Biochemist: The target is a carrier domain-containing protein from Nocardia asteroides, and the binder is an antibody Fv with a heavy and a light chain, each numbered sequentially. The sequences are:
Target: MTHAELVSKLVEILGEVTEGAVPPNVDTTGPQSIRALKLTSVKLLAFMVEVEDVLGIEWDDDMAPDTTASFEALAGYIYRQQQEAGAR
Starting design: VH: QVQLVQSGAEVKKPGASVKVSCKASGYNDIYVAMQWVRQAPGQGLEWMGEIMLLTNRIEYTENFKDRVTMTRDTSTSTVYMELSSLRSEDTAVYYCARLEIPDGSRGITDVWGQGTLVTVSS VL: DIQMTQSPSSLSASVGDRVTITCGASENIYKYLNWYQQKPGKAPKLLIYGAKKLQDGVPSRFSGSGSGTDFTLTISSLQPEDFATYYCQNGFTIEYTFGQGTKVEIK

The predicted pose of the binder on its target:
């Protein structure tokens, strides 16, 4: 998937996990676009698990804290992981 | 079954620091938040903060952000809460709690430590 | 900060009674409200999450309702093991603020 497609997919998944509290037209720009939503740890963890299931990826346990701060940073992490798996 | 075992009771003088440990026994899953909640004698529950193990995000409530430090030691499956500049009103039972999402967007499971009594007296 | 206010602070009831506890949030928390039970000398235990979803192993006599800012915990037929303190908690945003608690005592 492209980076832009990943951002769109992340918004879709987050909307499902928050049962509509995060709308489809949420602002995805800037380095704090997820952190600004002030998701509880429960909602953020549910989101991360669902992303893992839908996209078939694995999270590293040494993930940088800012990776989940924005849609762009998270999409970038996923994009790089998909390229690494493809190169193998 | 994960169990949380906390360090023993402590008696401190005003101005000292205390560091409470919380060790997870059993499976060490990173899809969890480790939270700290305290309860003064005869009082309600007060959320202090959390560390998310997957993302390494640490959050403190405003009331404690200047005095609390939460850390983890992944090699021992242990989290720590250190509270500095202790006052008599910090006398409380300090609980660690583990919140996990075993089925993604569905159920929540909570596991609590046994609590650690910290007494601050002169 | 989202503030959580429970009512009543305490109540006395008999086995078999229907018990109702309310929780008000200072801001809209949608349906993201948790209820905890705590018995003396014990850690709290999650009963209900998402306003109305029962945690596994919680008896069906417990139920939750509400959304937005007004929430209710109901025990349809109080049992001896239900004498405890109950706490609501904001589950919508970080800082997981608890209500002050409601102590349910034997009449």
């Amino acid at each position: 998937m492209t980076h832009a497609e990943l951002v769109s997919k992340l918004v879709e998944i987050l909307g499902e996990v928050t049962e509509g509290a995060v709308p489809p037209n949420v602002d995805t720009t800037g380095p704090q676009s997820i952190r600004a939503l002030k998701l509880t740890s429960v909602k953020l963890l549910a989101f991360m698990v669902e992303v893992e299931d839908v996209l078939g990826i694995e999270w590293d346990d040494d993930m940088a804290p800012d990776t989940t701060a924005s849609f762009e940073a998270l999409a970038g992490y996923i994009y790089r992981q998909q390229q690494e798996a493809g190169a193998r | 079954q994960v169990q949380l075992v906390q360090s023993g009771a402590e008696v401190k003088k005003p101005g000292a620091s205390v560091k409470v440990s919380c060790k997870a026994s059993g499976y060490n899953d990173i899809y969890v938040a480790m939270q700290w909640v305290r309860q003064a004698p005869g009082q309600g529950l007060e959320w202090m903060g959390e560390i998310m193990l997957l993302t390494n995000r640490i959050e403190y409530t405003e009331n404690f952000k200047d005095r609390v430090t939460m850390t983890r030691d992944t090699s021992t499956s242990t989290v720590y809460m250190e509270l500095s500049s202790l006052r008599s009103e910090d006398t409380a039972v300090y609980y660690c709690a583990r919140l996990e999402i075993p089925d993604g967007s569905r159920g929540i499971t909570d596991v609590w430590g046994q609590g650690t009594l910290v007494t601050v007296s002169s | 900060d989202i503030q959580m206010t429970q009512s009543p602070s305490s109540l006395s009831a008999s086995v078999g009674d229907r018990v109702t506890i309310t929780c008000g949030a200072s801001e809209n928390i949608y349906k993201y409200l948790n209820w905890y039970q705590q018995k003396p000398g014990k850690a709290p235990k999650l009963l209900i999450y998402g306003a109305k979803k029962l945690q596994d192993g919680v008896p069906s006599r417990f139920s939750g309702s509400g959304s937005g800012t007004d929430f209710t915990l109901t025990i349809s037929s109080l049992q001896p093991e239900d004498f405890a303190t109950y706490y609501c908690q904001n589950g919508f945003t970080i800082e997981y603020t608890f209500g002050q608690g409601t102590k349910v005592e034997i009449k």
How does the starting design sit?

Structural biologist: Mostly through its heavy chain, on helices and loops of the target. Heavy M52 and L54 cover a greasy patch around the target's L44, L45 and M48, while heavy I101 and I108 meet V42. Heavy Y31 hydrogen-bonds to the target's E52, and heavy E50 to S41. On the light chain, Y32 sits by T18 and K43, and Y96 by T40 and S41. Bear in mind that structures and outcomes alike come from a computer model; they are plausible, but no experiment has confirmed them.

Biochemist: Does combining heavy A to D at position 33, light Y to L at position 32 and light Y to F at position 96 confer improved recognition of the target?

Structural biologist: No, predicted recognition worsens sharply, so the incumbent stays. Heavy A33 lies near the target's S41 and L45. Light Y32 hydrogen-bonds to the backbone of T18 and covers K43, and light Y96 hydrogen-bonds to S41. The model can't place the variant reliably, so its new contacts are unknown. Leucine can't replace tyrosine's hydrogen bond, which may contribute, but the three mutations can't be separated.

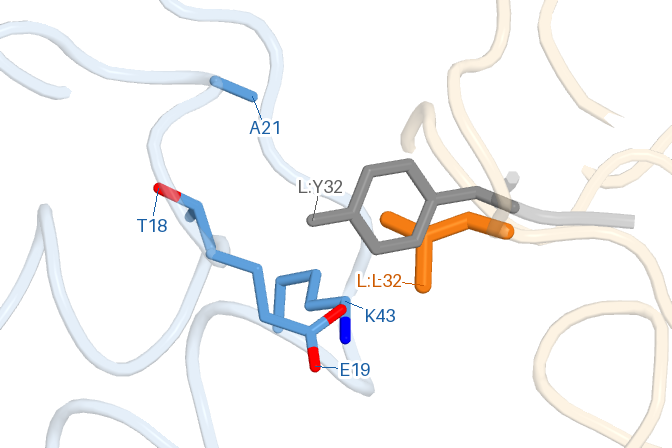
Light Y to L at position 32, laid onto the earlier design's pose, near target residues T18, E19, A21 and K43; the old side chain is gray, the new one orange and the target blue. Each close-up shows one of several predicted models, with close polar atoms joined by dashes; the text goes by what most predictions agree on, which may be fewer bonds.

Biochemist: How do heavy A to P at position 33, light Y to Q at position 32 and light F to I at position 92 look for binding, taken together?

Structural biologist: Poor; binding is predicted to deteriorate severely, and the incumbent is kept. Light F92 rests against the target's A21, and light Y32 has the T18 and K43 contacts already described. Again there is no dependable placement to compare. Glutamine is polar but lacks an aromatic ring, so lost coverage of K43 is a possible factor, though not one this combination can isolate.

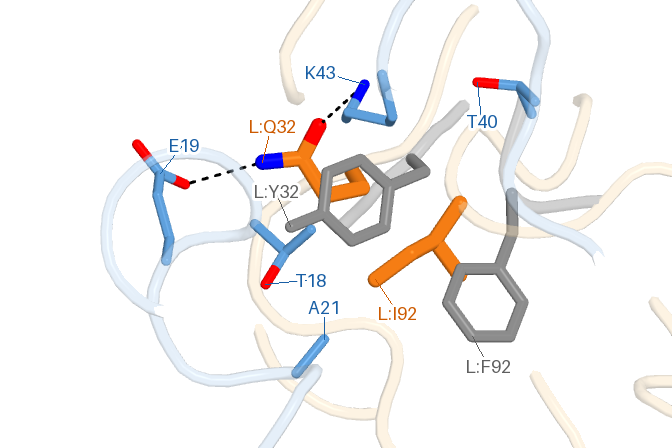
Light Y to Q at position 32 and light F to I at position 92, with target residues T18, E19, A21, T40 and K43.

Biochemist: How's binding affected by heavy M to D at position 52 with heavy R to F at position 57?

Structural biologist: Negatively, and by a large predicted margin; the incumbent stands. Heavy M52 lies over the target's S41, L44 and L45, and the R57 side chain also rests on L44. The model gives no trustworthy pose for the replacements. A charged aspartate probably suits those leucines badly, but the share due to R57F is unknown.

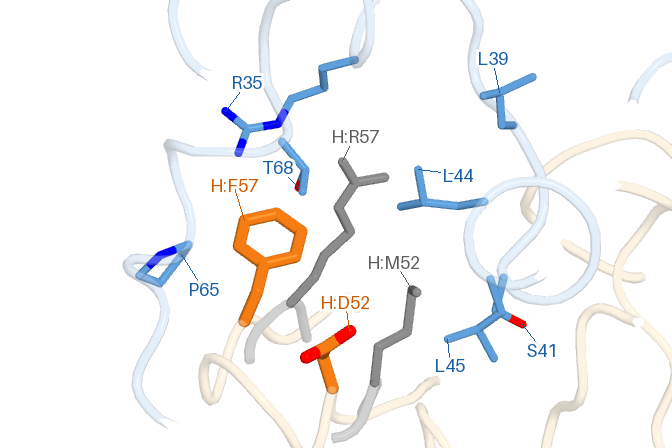
Heavy M to D at position 52 and heavy R to F at position 57, laid onto the earlier design's pose, near target residues R35, L39, S41, L44, L45, P65 and T68.

Biochemist: Would heavy L to E at position 99 be considered an affinity-maturing change?

Structural biologist: No, it is predicted to erode affinity, so the incumbent remains. This is a single mutation, so the effect belongs to it. Yet L99, in the third heavy loop, has no steady contact with the target, and E99 can't be placed with confidence. The contacts don't explain the loss.

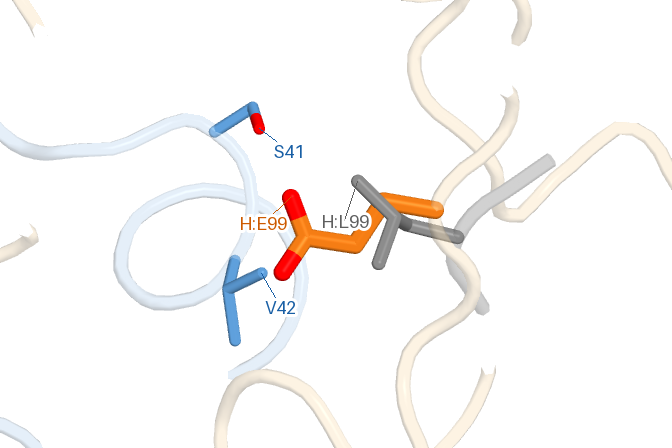
Heavy L to E at position 99, with target residues S41 and V42.

Biochemist: Tell me what heavy Y to K at position 31 and light Y to F at position 96 do to affinity for the target.

Structural biologist: Together they raise it, by a large predicted margin, and this variant becomes the incumbent. Heavy Y31 rests on the target's V49 and hydrogen-bonds to E52; K31 instead forms a salt bridge with E52. Light F96 gives up the hydrogen bonds to S41 but still lies against T40. Three contacts elsewhere vanish: heavy N56 with M63, light Y32 with the T18 backbone, and light T93 with K38. The positive lysine facing an acidic residue is a likely contributor, but the pair was changed together.

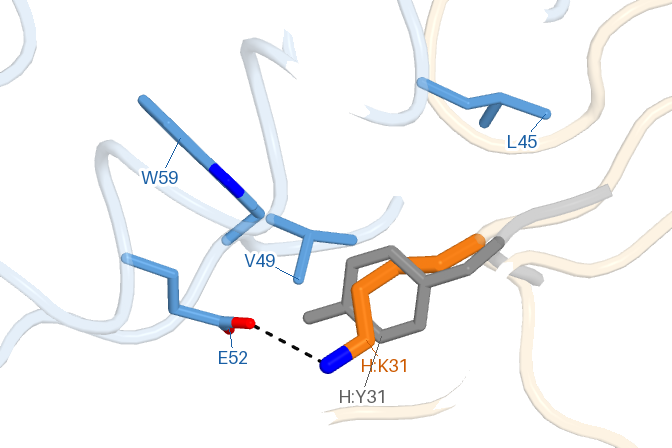
Heavy Y to K at position 31, with target residues L45, V49, E52 and W59.

Biochemist: Comment on whether heavy I to R at position 30 with heavy D to I at position 103 favours or disfavours binding to the target.

Structural biologist: It disfavours binding, according to the model, and the incumbent is unchanged. Heavy I30 rests on the target's D61; R30 stays there and adds a salt bridge. Heavy D103 has no steady contact, and I103 only grazes V49. The contacts don't account for the loss: on paper, the variant gains an ionic pair.

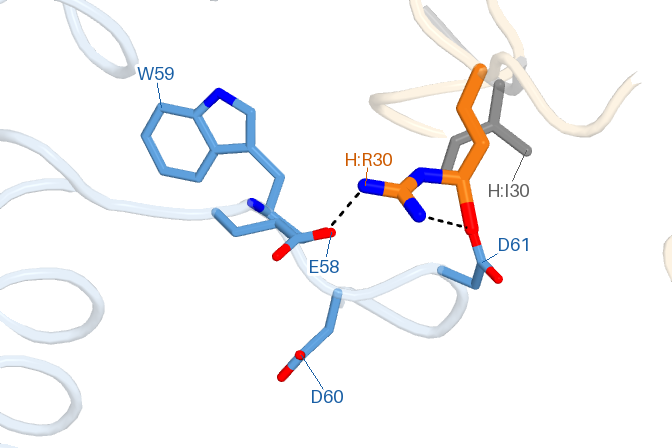
Heavy I to R at position 30, with target residues E58, W59, D60 and D61.

Biochemist: Does heavy A to D at position 33 with heavy E to Y at position 50 confer improved recognition of the target?

Structural biologist: No, predicted recognition worsens greatly, and the incumbent carries on. Heavy A33 is a small residue near the target's S41 and L45, and heavy E50 hydrogen-bonds to S41. The replacements have no reliable placement. Both are bulkier than what they replace, so crowding is one possible cause, with no way to divide the blame.

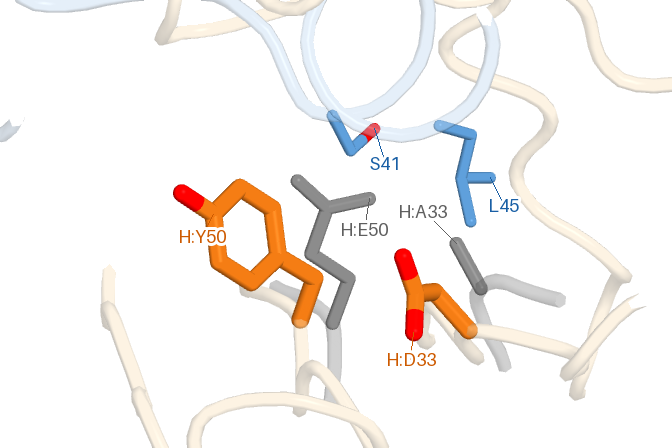
Heavy A to D at position 33 and heavy E to Y at position 50, laid onto the earlier design's pose, near target residues S41 and L45.

Biochemist: How do heavy T to N at position 55, heavy D to S at position 103 and heavy S to T at position 105 look for binding?

Structural biologist: Promising: binding is predicted to improve, and this variant becomes the incumbent. Heavy T55 only rests on the target's T68, whereas N55 also hydrogen-bonds to it. S103 gains a hydrogen bond to the target's D53, as does the backbone of heavy G104. T105, like S105, has no steady contact, and heavy R57 loses L44. Swapping an acidic residue for a neutral one near D53 plausibly eases repulsion, but the three mutations arrive together.

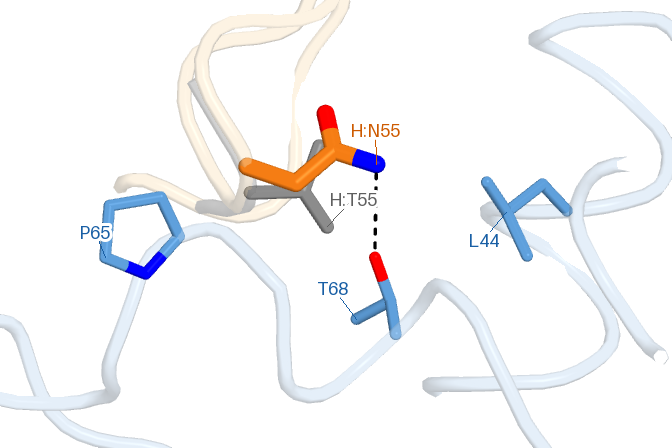
Heavy T to N at position 55, with target residues L44, P65 and T68.

Biochemist: How's binding affected by heavy R to I at position 106?

Structural biologist: Negatively, the model predicts, so the incumbent holds. Heavy R106 forms a salt bridge with the target's E50, and I106 has no steady contact at all. Isoleucine carries no charge to answer that glutamate, which probably explains the loss, since nothing else was mutated.

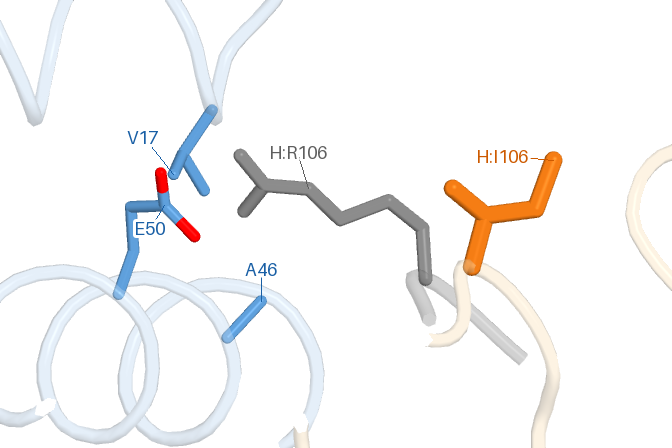
Heavy R to I at position 106, with target residues V17, A46 and E50.

Biochemist: Would heavy N to S at position 55 be considered an affinity-maturing change?

Structural biologist: No, it is expected to erode affinity, and N55 stays in the incumbent. Asparagine both touches the target's T68 and hydrogen-bonds to it; the smaller serine keeps the touch but not the bond. As the only mutation, this suggests that the hydrogen bond matters.

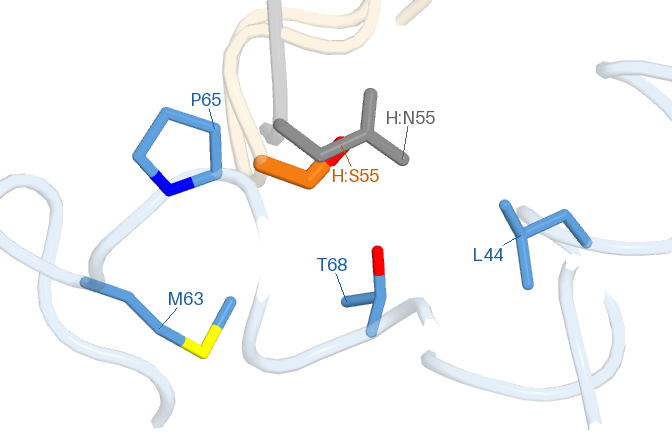
Heavy N to S at position 55, with target residues L44, M63, P65 and T68.

Biochemist: Tell me what heavy L to E at position 54, heavy N to M at position 55 and light I to H at position 94 do to affinity for the target.

Structural biologist: They lower it, by a large predicted margin, and the incumbent is retained. The whole binder shifts. Heavy L54 leaves the target's M48 and M63, and E54 merely comes near R35. M55 trades T68 for K38, while light H94 loses I94's contact with K38. Heavy I30 and M52 also lose contacts, though light F96 gains S41. Putting a charge where leucine met two methionines is a likely problem, but one of three changes.

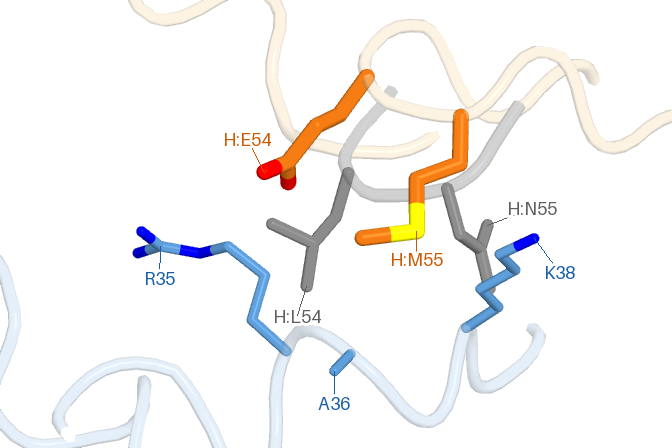
Heavy L to E at position 54 and heavy N to M at position 55, with the old binder laid onto the new pose, near target residues R35, A36 and K38.

Biochemist: Comment on whether heavy I to V at position 101 with heavy R to L at position 106 favours or disfavours binding to the target.

Structural biologist: It does neither; predicted binding is about the same, and the incumbent is not replaced. V101 keeps I101's contacts with the target's L45 and A46 and adds V42. L106 loses the salt bridge with the target's E50 and just brushes A46. Heavy K31 gains V49, while the G104 backbone loses D53. Since R106I alone was predicted to hurt, V101 may be offsetting a similar cost here.

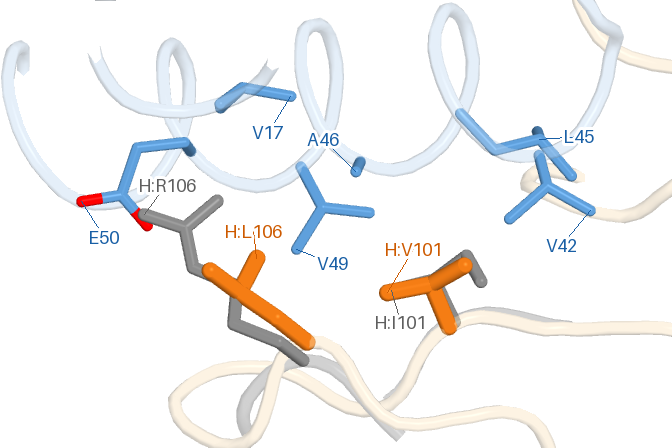
Heavy I to V at position 101 and heavy R to L at position 106, with target residues V17, V42, L45, A46, V49 and E50.

Biochemist: Does heavy I to V at position 101, on its own, confer improved recognition of the target?

Structural biologist: Yes, recognition is predicted to improve, and V101 enters the incumbent. I101 touches the target's L45 and A46, while the slightly smaller V101 keeps only A46. Fewer contacts with a better prediction means the contacts don't explain the gain.

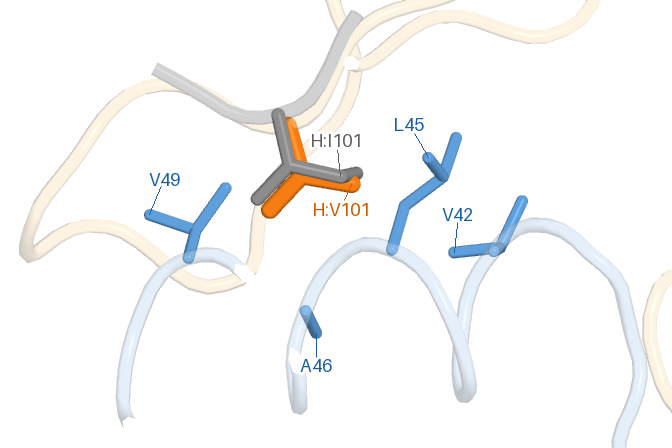
Heavy I to V at position 101, with target residues V42, L45, A46 and V49.

Biochemist: How do heavy E to G at position 50, light Y to R at position 32 and light G to S at position 91 look for binding?

Structural biologist: Poor; binding is predicted to deteriorate severely, leaving the incumbent in place. Heavy E50 hydrogen-bonds to the target's S41, and light Y32 now hydrogen-bonds to E19 while covering K43. Light G91 sits close to T40. The variant has no dependable pose. Glycine has no side chain to replace E50's bond, a plausible part of the loss, but the mutations aren't separable.

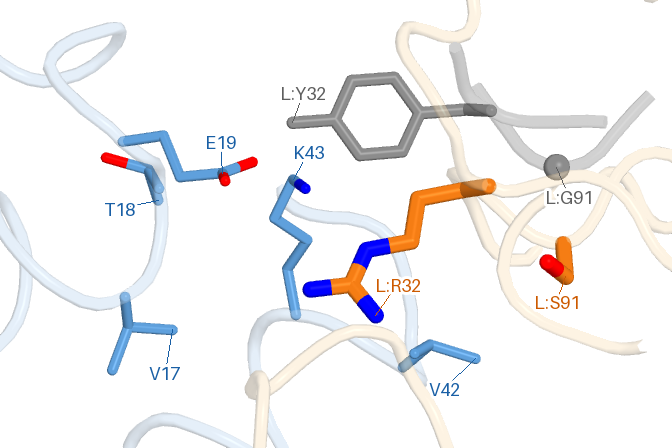
Light Y to R at position 32 and light G to S at position 91, laid onto the earlier design's pose, near target residues V17, T18, E19, V42 and K43.

Biochemist: How's binding affected by heavy G to P at position 104?

Structural biologist: Negatively, by prediction, so G104 stays in the incumbent. Glycine lies close to the target's D53; proline sits near V17, A46 and E50 instead, and neighbouring S103 loses its hydrogen bond to D53. That lost bond is the likeliest visible reason.

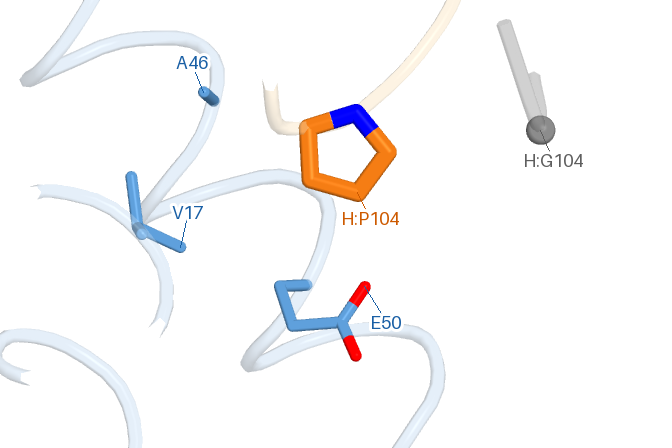
Heavy G to P at position 104, with the old binder laid onto the new pose, near target residues V17, A46 and E50.

Biochemist: Which design is the overall best, then?

Structural biologist: The one carrying heavy Y31K, T55N, I101V, D103S and S105T, plus light Y96F. It is predicted to be far better than the start.
Final design: VH: QVQLVQSGAEVKKPGASVKVSCKASGYNDIKVAMQWVRQAPGQGLEWMGEIMLLNNRIEYTENFKDRVTMTRDTSTSTVYMELSSLRSEDTAVYYCARLEVPSGTRGITDVWGQGTLVTVSS VL: DIQMTQSPSSLSASVGDRVTITCGASENIYKYLNWYQQKPGKAPKLLIYGAKKLQDGVPSRFSGSGSGTDFTLTISSLQPEDFATYYCQNGFTIEFTFGQGTKVEIK

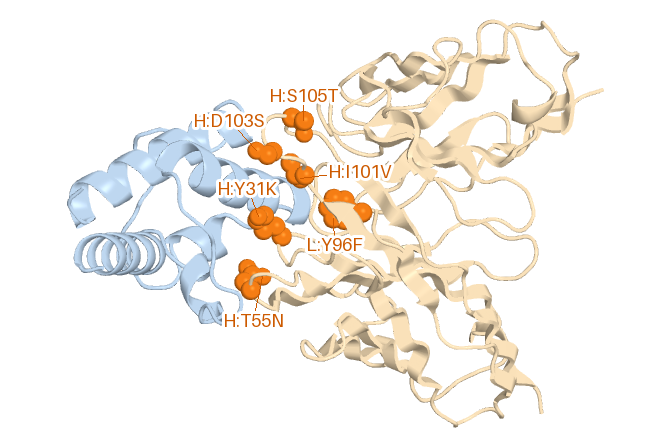
The whole final complex, with the target pale blue, the binder pale orange and the side chains that differ from the start as orange spheres.

Biochemist: So what does this target want from a binder?

Structural biologist: The predictions favor charge and polarity matched to its acidic residues, around a greasy centre. At heavy 106, arginine pairs with the target's E50, and losing it alone costs binding. Lysine at heavy 31 suits E52, though its gain came alongside light Y96F. Asparagine at heavy 55 beats serine, apparently through T68. Serine at heavy 103 reaches D53, with glycine preferred beside it at 104.

For the greasy centre, keep methionine at heavy 52 and leucine at 54; acids there appear only in heavily losing combinations. Valine is favored at heavy 101, and leucine over glutamate at 99, both for reasons the contacts don't show. Keep heavy E50 for S41, a small residue at heavy 33, and tyrosine at light 32, where every replacement came in a failing combination. Phenylalanine is tolerated at light 96 in the best design. And don't trust an added salt bridge by itself: arginine at heavy 30 gained one with D61, yet its variant was predicted to be worse.